# Substitutions in a minibinder against phenylglyoxylate dehydrogenase subunit gamma

The target was bacterial NADH-dependent phenylglyoxylate dehydrogenase subunit gamma.

Target sequence: MFQVRFHGRGGQGVVTAAELLSIAAFKEGKHAQAFPSFGSERMGAPVVSYCRIANTEIRSREPVSQPDALVIQDPTLIHSVDLFAGLNGQGYVLINSQQTFEELGIDDFAAEFPDNHFRDVGASEIARKHIGRPLPNAALLGSLAAMSGEVSIAAVEQAISQKFPGQVGAANIAAAREAYDVAVG

Starting binder sequence: DLNNPEDRAYYKTLMVDGGVQGNPELKKVMEDILDNAKTIDEFFDKIIEYLEKRPELKDYLKYIREYR

Structure prediction before any mutation:
């Protein structure tokens, strides 16, 4: 079981990011489910979504309280939400930010994790380049694929193409590929 | 270009259906604005105009302006 929790704000494609990841996992022959947080007390503000990936059928739709990966689409949430609650000690953290971990105030915490398990990426800037708007969800999935290896970049690209046909889909694929390439170095 | 149905569906999925979970009033407003907008710029301008009148939604206003 590989469990991902997505944190963002309305309009950032947080639920869509989880759905795309689930489709990518299906393309890899895995079982997956994606769903938004239920009963959120942050009506009109922060949004949470979840994706579970497994090699066997998934029967639970409970919130992801112990994630193996965190995708933080909006770094301003670091100061207002306990984003790291329940994070696996060997887990991954991907943050949409051009700021360093020191500038974000999390450098000491990040140092407790394995190398390459914490990454910041300018996903909004990559998205603006390819899509024309700073919608970071596809780029963040490209980076996550590179970091975790849970899904291939090809599966991410196929998931985007399936959900968003046409030129807007191609632009999102280009954003995901750039973020992936930056992450693998 | 919201005249392209693929572009319209993309923004509906990201900004309306998936973007404002847990706020059905705002979702409905965004749906109505998207349905009547001819351009992506008009869509964002009208959302900003709506949010400027709603101080309880100031966090949305900040982030919608970044998307403009």
């Amino acid at each position: 079981m590989f469990q991902v929790r997505f944190h963002g704000r309305g309009g950032q494609g947080v639920v869509t990011a989880a759905e795309l990841l689930s489709i990518a996992a299906f393309k890899e022959g895995k079982h997956a489910q994606a769903f938004p947080s239920f009963g959120s007390e942050r009506m009109g503000a922060p949004v949470v979504s979840y994706c579970r990936i497994a090699n066997t059928e998934i029967r639970s739709r409970e919130p992801v309280s112990q994630p193996d990966a965190l995708v933080i689409q909006d770094p301003t949430l670091i100061h207002s939400v306990d984003l790291f609650a329940g994070l696996n000690g060997q887990g991954y953290v991907l943050i949409n930010s051009q700021q360093t971990f020191e500038e974000l105030g999390i450098d000491d915490f990040a140092a407790e994790f394995p190398d390459n398990h914490f990454r910041d990426v300018g996903a909004s800037e990559i998205a603006r380049k390819h899509i024309g708007r700073p919608l970071p969800n596809a780029a963040l999935l490209g980076s996550l694929a590179a970091m975790s290896g849970e899904v291939s970049i090809a599966a991410v690209e196929q998931a985007i193409s399936q959900k968003f046909p046409g030129q807007v889909g191609a632009a999102n694929i280009a954003a995901a590929r750039e973020a992936y390439d930056v992450a693998v170095g | 270009d919201l005249n392209n149905p693929e572009d319209r569906a993309y923004y509906k999925t990201l900004m309306v259906d998936g973007g404002v979970q847990g706020n059905p009033e705002l979702k409905k407003v965004m749906e109505d604005i998207l349905d009547n907008a001819k351009t992506i710029d008009e869509f964002f301008d009208k959302i900003i105009e709506y949010l400027e009148k709603r101080p309880e939604l100031k966090d949305y206003l900040k982030y919608i302006r970044e998307y403009r």

All structures and effects on binding were computed from predictions of the interface, and none was measured.

## L14Q

The helix 1 substitution L14Q was predicted to be tolerated. Binder Leu14 lay against target Thr16 and Leu135, whereas glutamine contacted Leu135 and Phe164 and hydrogen-bonded to Asn137. The exchange brought no net gain, and the starting design remained the parent sequence.

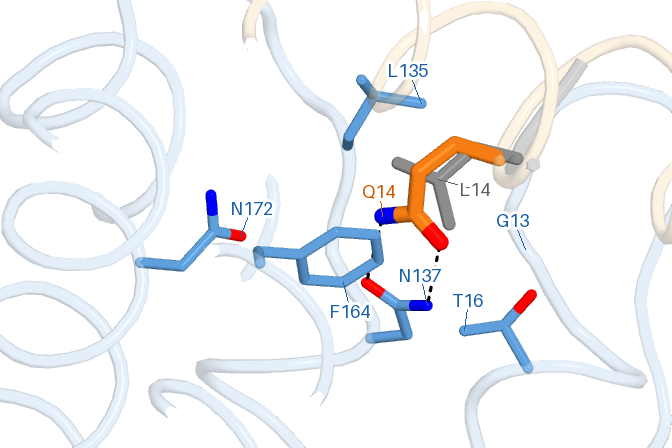
L14Q, with the old side chain in gray, the new one in orange and target residues, including Thr16, Leu135, Asn137 and Phe164, in blue. These views use one predicted model apiece and draw its polar contacts as dashes; only those that persist from model to model count as bonds in the text.

## Y10M/Y11L/Y67L

Replacing tyrosines in helices 1 and 4 through Y10M/Y11L/Y67L was predicted to be severely damaging. All three rings had contacted target Leu135, and binder Tyr10 had hydrogen-bonded to target Asn172. The variant could not be placed reliably, and no single substitution could be blamed.

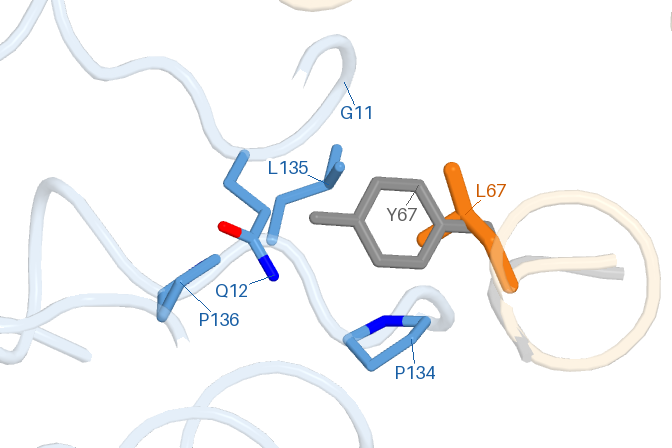
Y67L beside target Gly11, Gln12, Pro134 and Leu135.

## I64W

The helix 4 variant I64W was predicted to bind better and became the parent sequence. Binder Ile64 had made no consistent contact, but tryptophan reached target Met43. Its broad ring probably offered a good surface for the flexible, nonpolar methionine side chain.

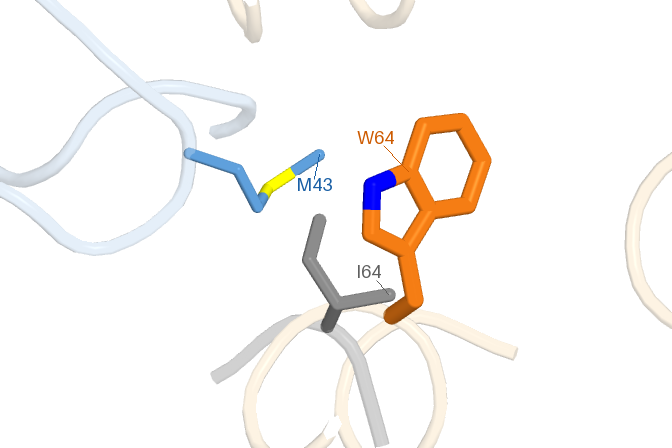
I64W beside target Met43.

## L14Q with Trp64 present

In this background, L14Q was predicted to be advantageous and was kept. Binder Gln14 preserved leucine's contacts with target Leu135 and Phe164, lost Thr16, and hydrogen-bonded to Asn137 and, backbone to backbone, to Gly13. The Gly13 bond had not appeared in the earlier variant, suggesting that Trp64 altered how helix 1 was seated.

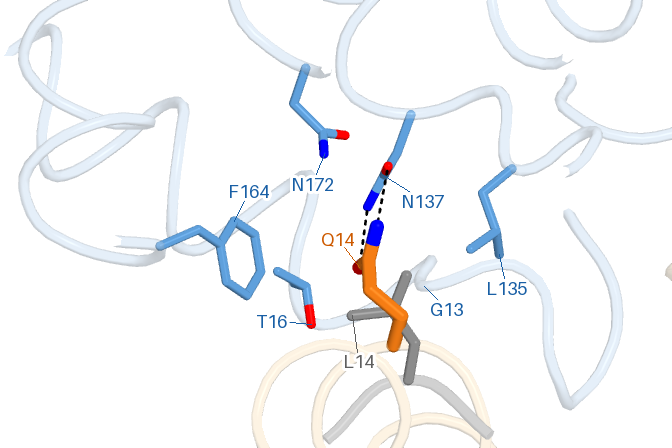
L14Q among target Gly13, Thr16, Leu135, Asn137 and Phe164.

## D7E/D59E/E66V

Combining D7E in helix 1 with D59E/E66V in helix 4 gave a variant predicted to bind better, and all three were carried forward. Binder residue 7 still only grazed target Val168, and residue 59 stayed unengaged. Val66 kept glutamate's backbone hydrogen bond to target Arg128 and added nonpolar contact with Pro134, a plausible contribution that was not tested alone.

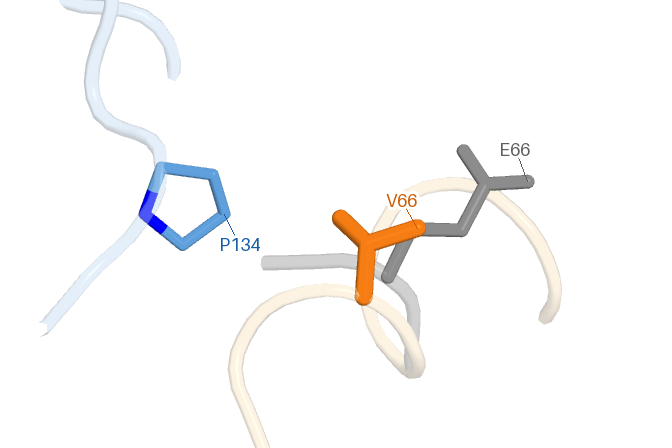
E66V beside target Pro134.

## W64Q

W64Q, in helix 4, was predicted to be highly damaging. Tryptophan had covered target Gly10, Gly11 and Met43, while glutamine only hydrogen-bonded to the Gly10 backbone. Binder Asn23, Leu26 and Met30 also lost contacts with target Glu41, Arg42 and Met43, respectively, suggesting that the large ring helped hold this target loop against the binder.

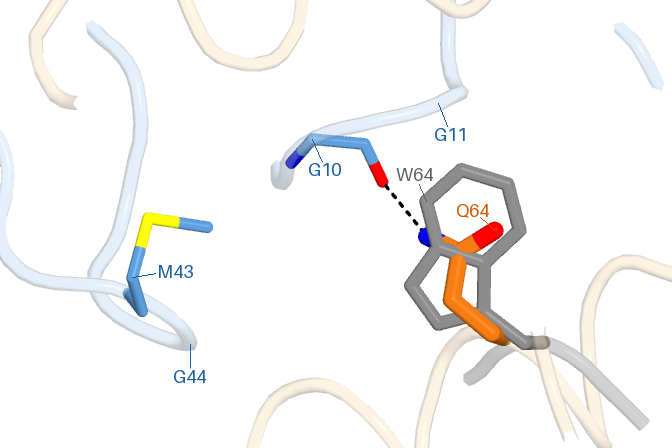
W64Q among target Gly10, Gly11, Met43 and Gly44.

## Q21E

The loop variant Q21E was predicted to bind about as well as the parent sequence and was not adopted. Binder Gln21 had only brushed target Gly39, and glutamate found no regular partner, consistent with a peripheral position.

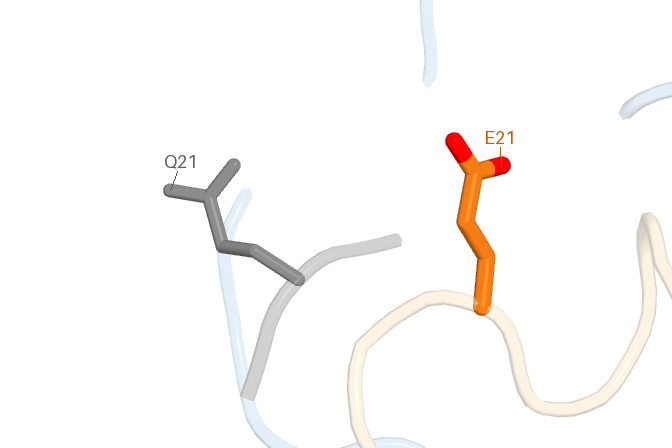
Q21E, with the old binder overlaid on the new pose and no target residue near enough to be drawn.

## Y10F/K62I/W64F

With Y10F in helix 1 and K62I/W64F in helix 4, the binder was predicted to bind much worse. Phe10 retained the ring contacts but, lacking a hydroxyl, lost the hydrogen bond to target Asn172. Binder residue 62 was unengaged before and after. Phe64 lost tryptophan's contacts, and the hold on target Glu41 to Met43 loosened as with W64Q. This resemblance implicated position 64 without excluding the other substitutions.

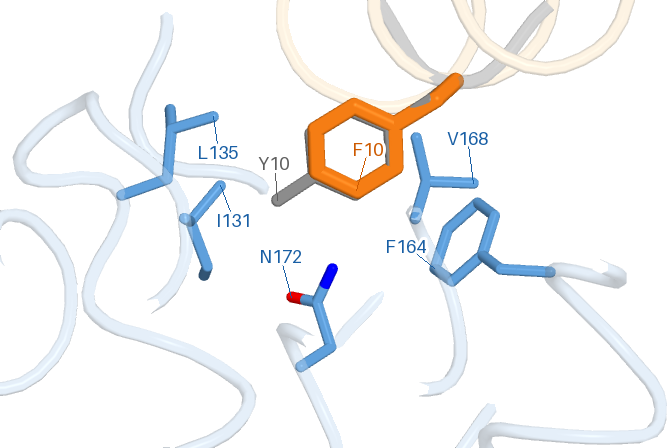
Y10F among target Ile131, Leu135, Phe164, Val168 and Asn172.

## E6G

E6G, in helix 1, was predicted to be tolerated but was not kept. Binder Glu6 had skimmed target Pro165 through Val168, and glycine retained only a faint contact with Val168. The side chain apparently contributed little.

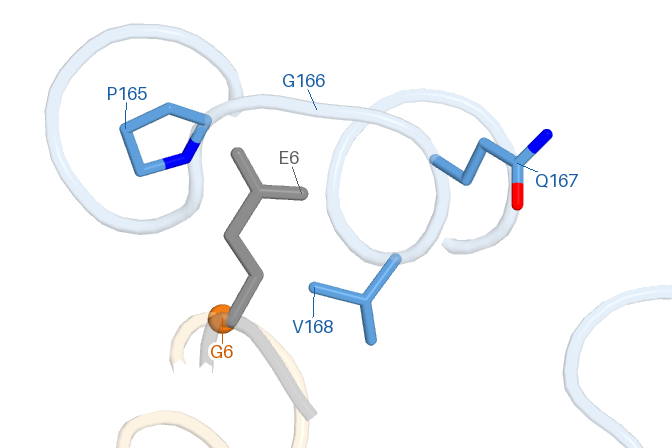
E6G near target Pro165, Gly166, Gln167 and Val168.

## M30L

The helix 2 substitution M30L was predicted to be neutral, and the parent sequence was retained. Both side chains rested against target Met43, suggesting that either nonpolar shape could serve here.

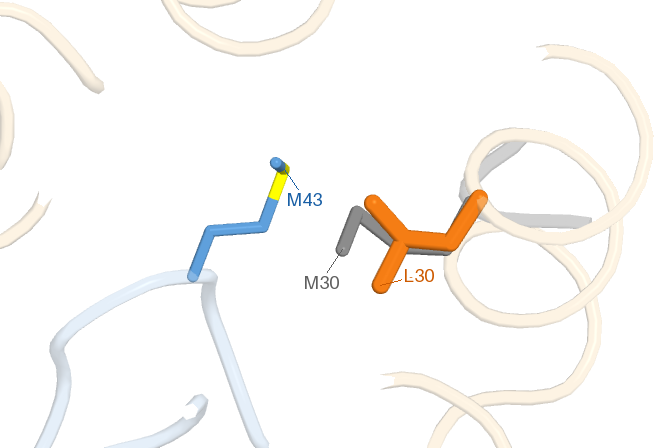
M30L beside target Met43.

## M15Q/V20M/I47L

M15Q/V20M/I47L, spanning helix 1, a loop and helix 3, was predicted to be tolerated and was not carried forward. Binder Gln15 kept contact with target Leu135 and replaced packing against Gly11 with a hydrogen bond to its backbone. Binder residue 20 exchanged target Glu41 for Gly10, Arg42 and Met43, while residue 47 stayed against Met43. The contacts did not explain the absence of a gain.

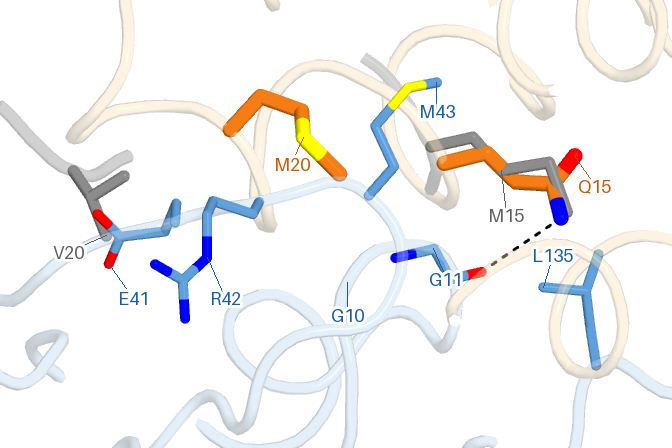
V20M and M15Q near target Gly10, Gly11, Glu41, Arg42, Met43 and Leu135, with the old binder overlaid on the new pose.

## Q21L/D41W/Y60F

The variant Q21L/D41W/Y60F, altered in a loop and helices 3 and 4, was predicted to bind far worse. Binder Leu21 reached target Pro36, but Trp41 replaced a salt bridge to target Arg133 with packing alone. Binder Phe60 kept target Gly44 while losing Met43 and Ala45, and other contacts with Glu41 to Met43 disappeared. Lost charge pairing, the loosened loop or both could have been responsible.

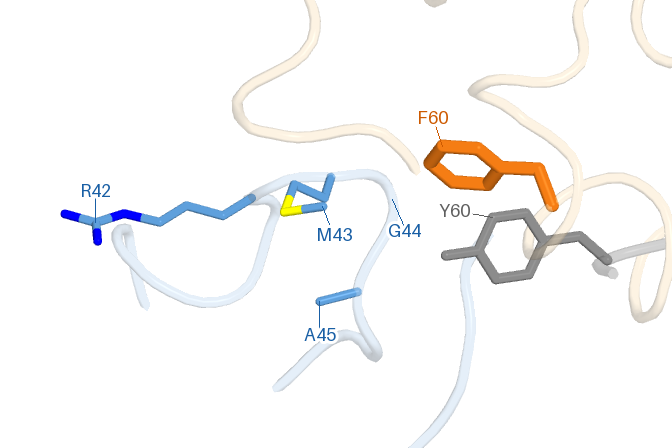
Y60F beside target Arg42, Met43, Gly44 and Ala45.

## I40F

In helix 3, I40F was predicted to be damaging. Both side chains contacted target Arg133, but binder Phe44 now lost that arginine and binder Val66 lost target Pro134. The bulkier ring may have displaced neighboring contacts.

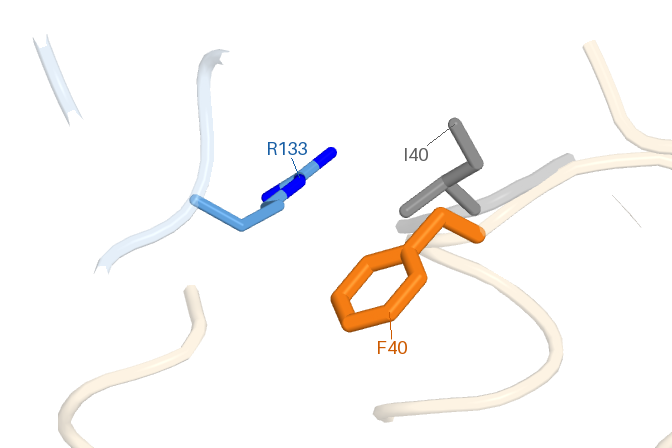
I40F beside target Arg133.

## Y60L

Y60L, in helix 4, was predicted to be tolerated, leaving the parent sequence unchanged. Leucine kept tyrosine's contacts with target Met43 and Gly44 and traded Ala45 for Arg42. Neither the ring nor its hydroxyl therefore seemed essential.

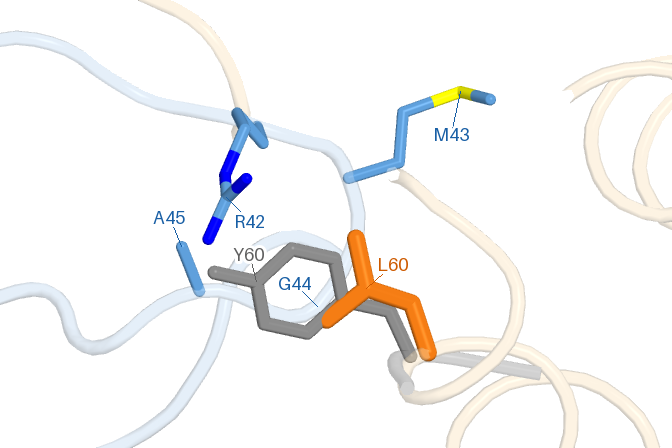
Y60L beside target Arg42, Met43, Gly44 and Ala45.

## E7W

The helix 1 variant E7W was predicted to bind much like the parent sequence and was set aside. Glutamate had scarcely reached target Val168, whereas tryptophan lay against Ile131, Val168 and Ala171. Why this additional nonpolar contact gave no advantage was unclear.

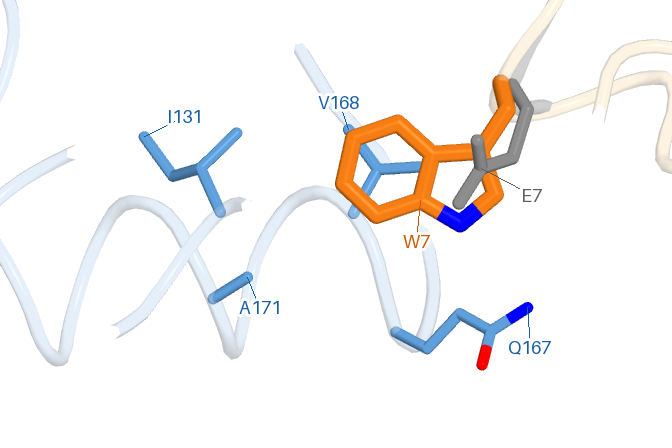
E7W near target Ile131, Gln167, Val168 and Ala171.

## Y67T

Y67T, near the end of helix 4, was predicted to be strongly damaging. Binder Tyr67 had rested on target Pro134 and Leu135, hydrogen-bonded to the Gly11 backbone, and bonded to Arg133 through its own backbone. Threonine only grazed Arg128, Arg133 and Pro134 and was probably too short to span the site. Binder Tyr63 also lost its hydrogen bond to target Arg9, and binder Val66 its contact with Pro134.

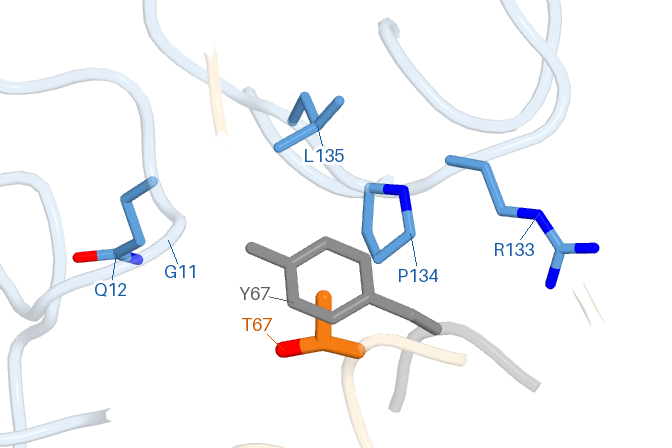
Y67T among target Gly11, Gln12, Arg133, Pro134 and Leu135.

## Y67V

With Y67V at the same position, the binder was predicted to bind much worse. Valine retained only target Pro134, and binder Tyr63 and Val66 suffered the same losses as with threonine. A small side chain, polar or nonpolar, apparently could not replace tyrosine's reach and hydrogen bonding.

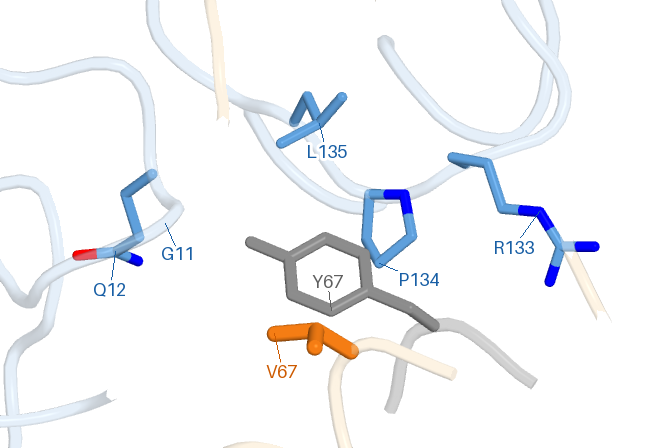
Y67V among target Gly11, Gln12, Arg133, Pro134 and Leu135.

## Y11D/M15N/D41E

Y11D/M15N in helix 1, together with D41E in helix 3, was predicted to be severely damaging. Binder Tyr11 had contacted target Arg133 and Leu135, binder Met15 had contacted Gly11 and Leu135, and binder Asp41 had paired with Arg133. No reliable bound arrangement emerged. Removing nonpolar cover from Leu135 was a plausible cause, although the substitutions were not separated.

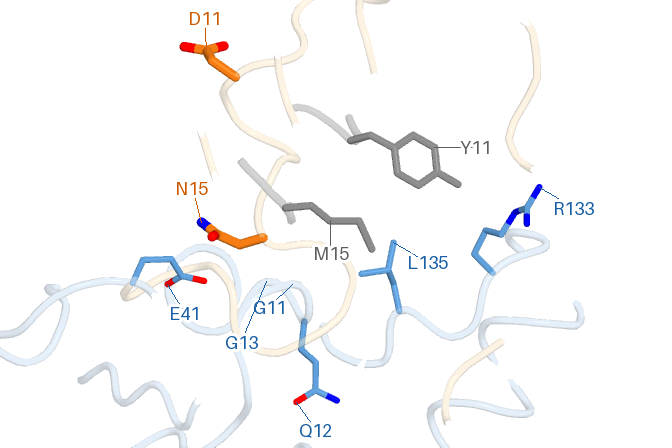
M15N and Y11D near target Gly11, Arg133 and Leu135, with the variant overlaid on the earlier design's pose.

## I64W/L14Q/D7E/D59E/E66V

The best design carried these five substitutions and was predicted to bind far better than the starting design, with a confidently modelled interface.

Final binder sequence: DLNNPEERAYYKTQMVDGGVQGNPELKKVMEDILDNAKTIDEFFDKIIEYLEKRPELKEYLKYWRVYR

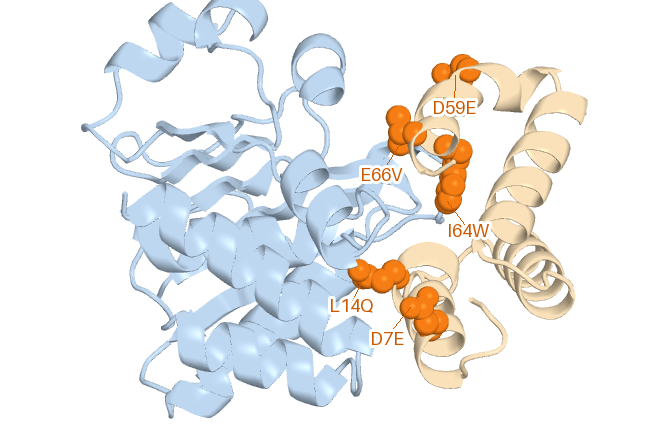
The final complex, with the target in pale blue, the binder in pale orange and side chains that differ from the start as orange spheres.

The predictions favored large aromatic residues in binder helix 4: tryptophan at 64 against target Gly10, Gly11 and Met43, and tyrosine at 67 bridging target Gly11 and the Arg133 to Leu135 loop. Target Met43 was further enclosed by binder Leu26, Met30, Ile47, Tyr50, Leu51 and Tyr60, with leucine acceptable at 30 and 60. In helix 1, glutamine at 14 was favored for its apparent fit with target Asn137, but only once Trp64 was present.

Evidence from combined substitutions supported keeping binder Tyr10, Tyr11 and Met15 around target Leu135, aspartate at 41 opposite target Arg133, and valine at 66 beside target Pro134. The predictions disfavored smaller residues at 64 or 67, phenylalanine at 40, and the combination that placed short polar residues at 11 and 15. The single substitutions at peripheral positions 6, 7 and 21 offered no predicted benefit.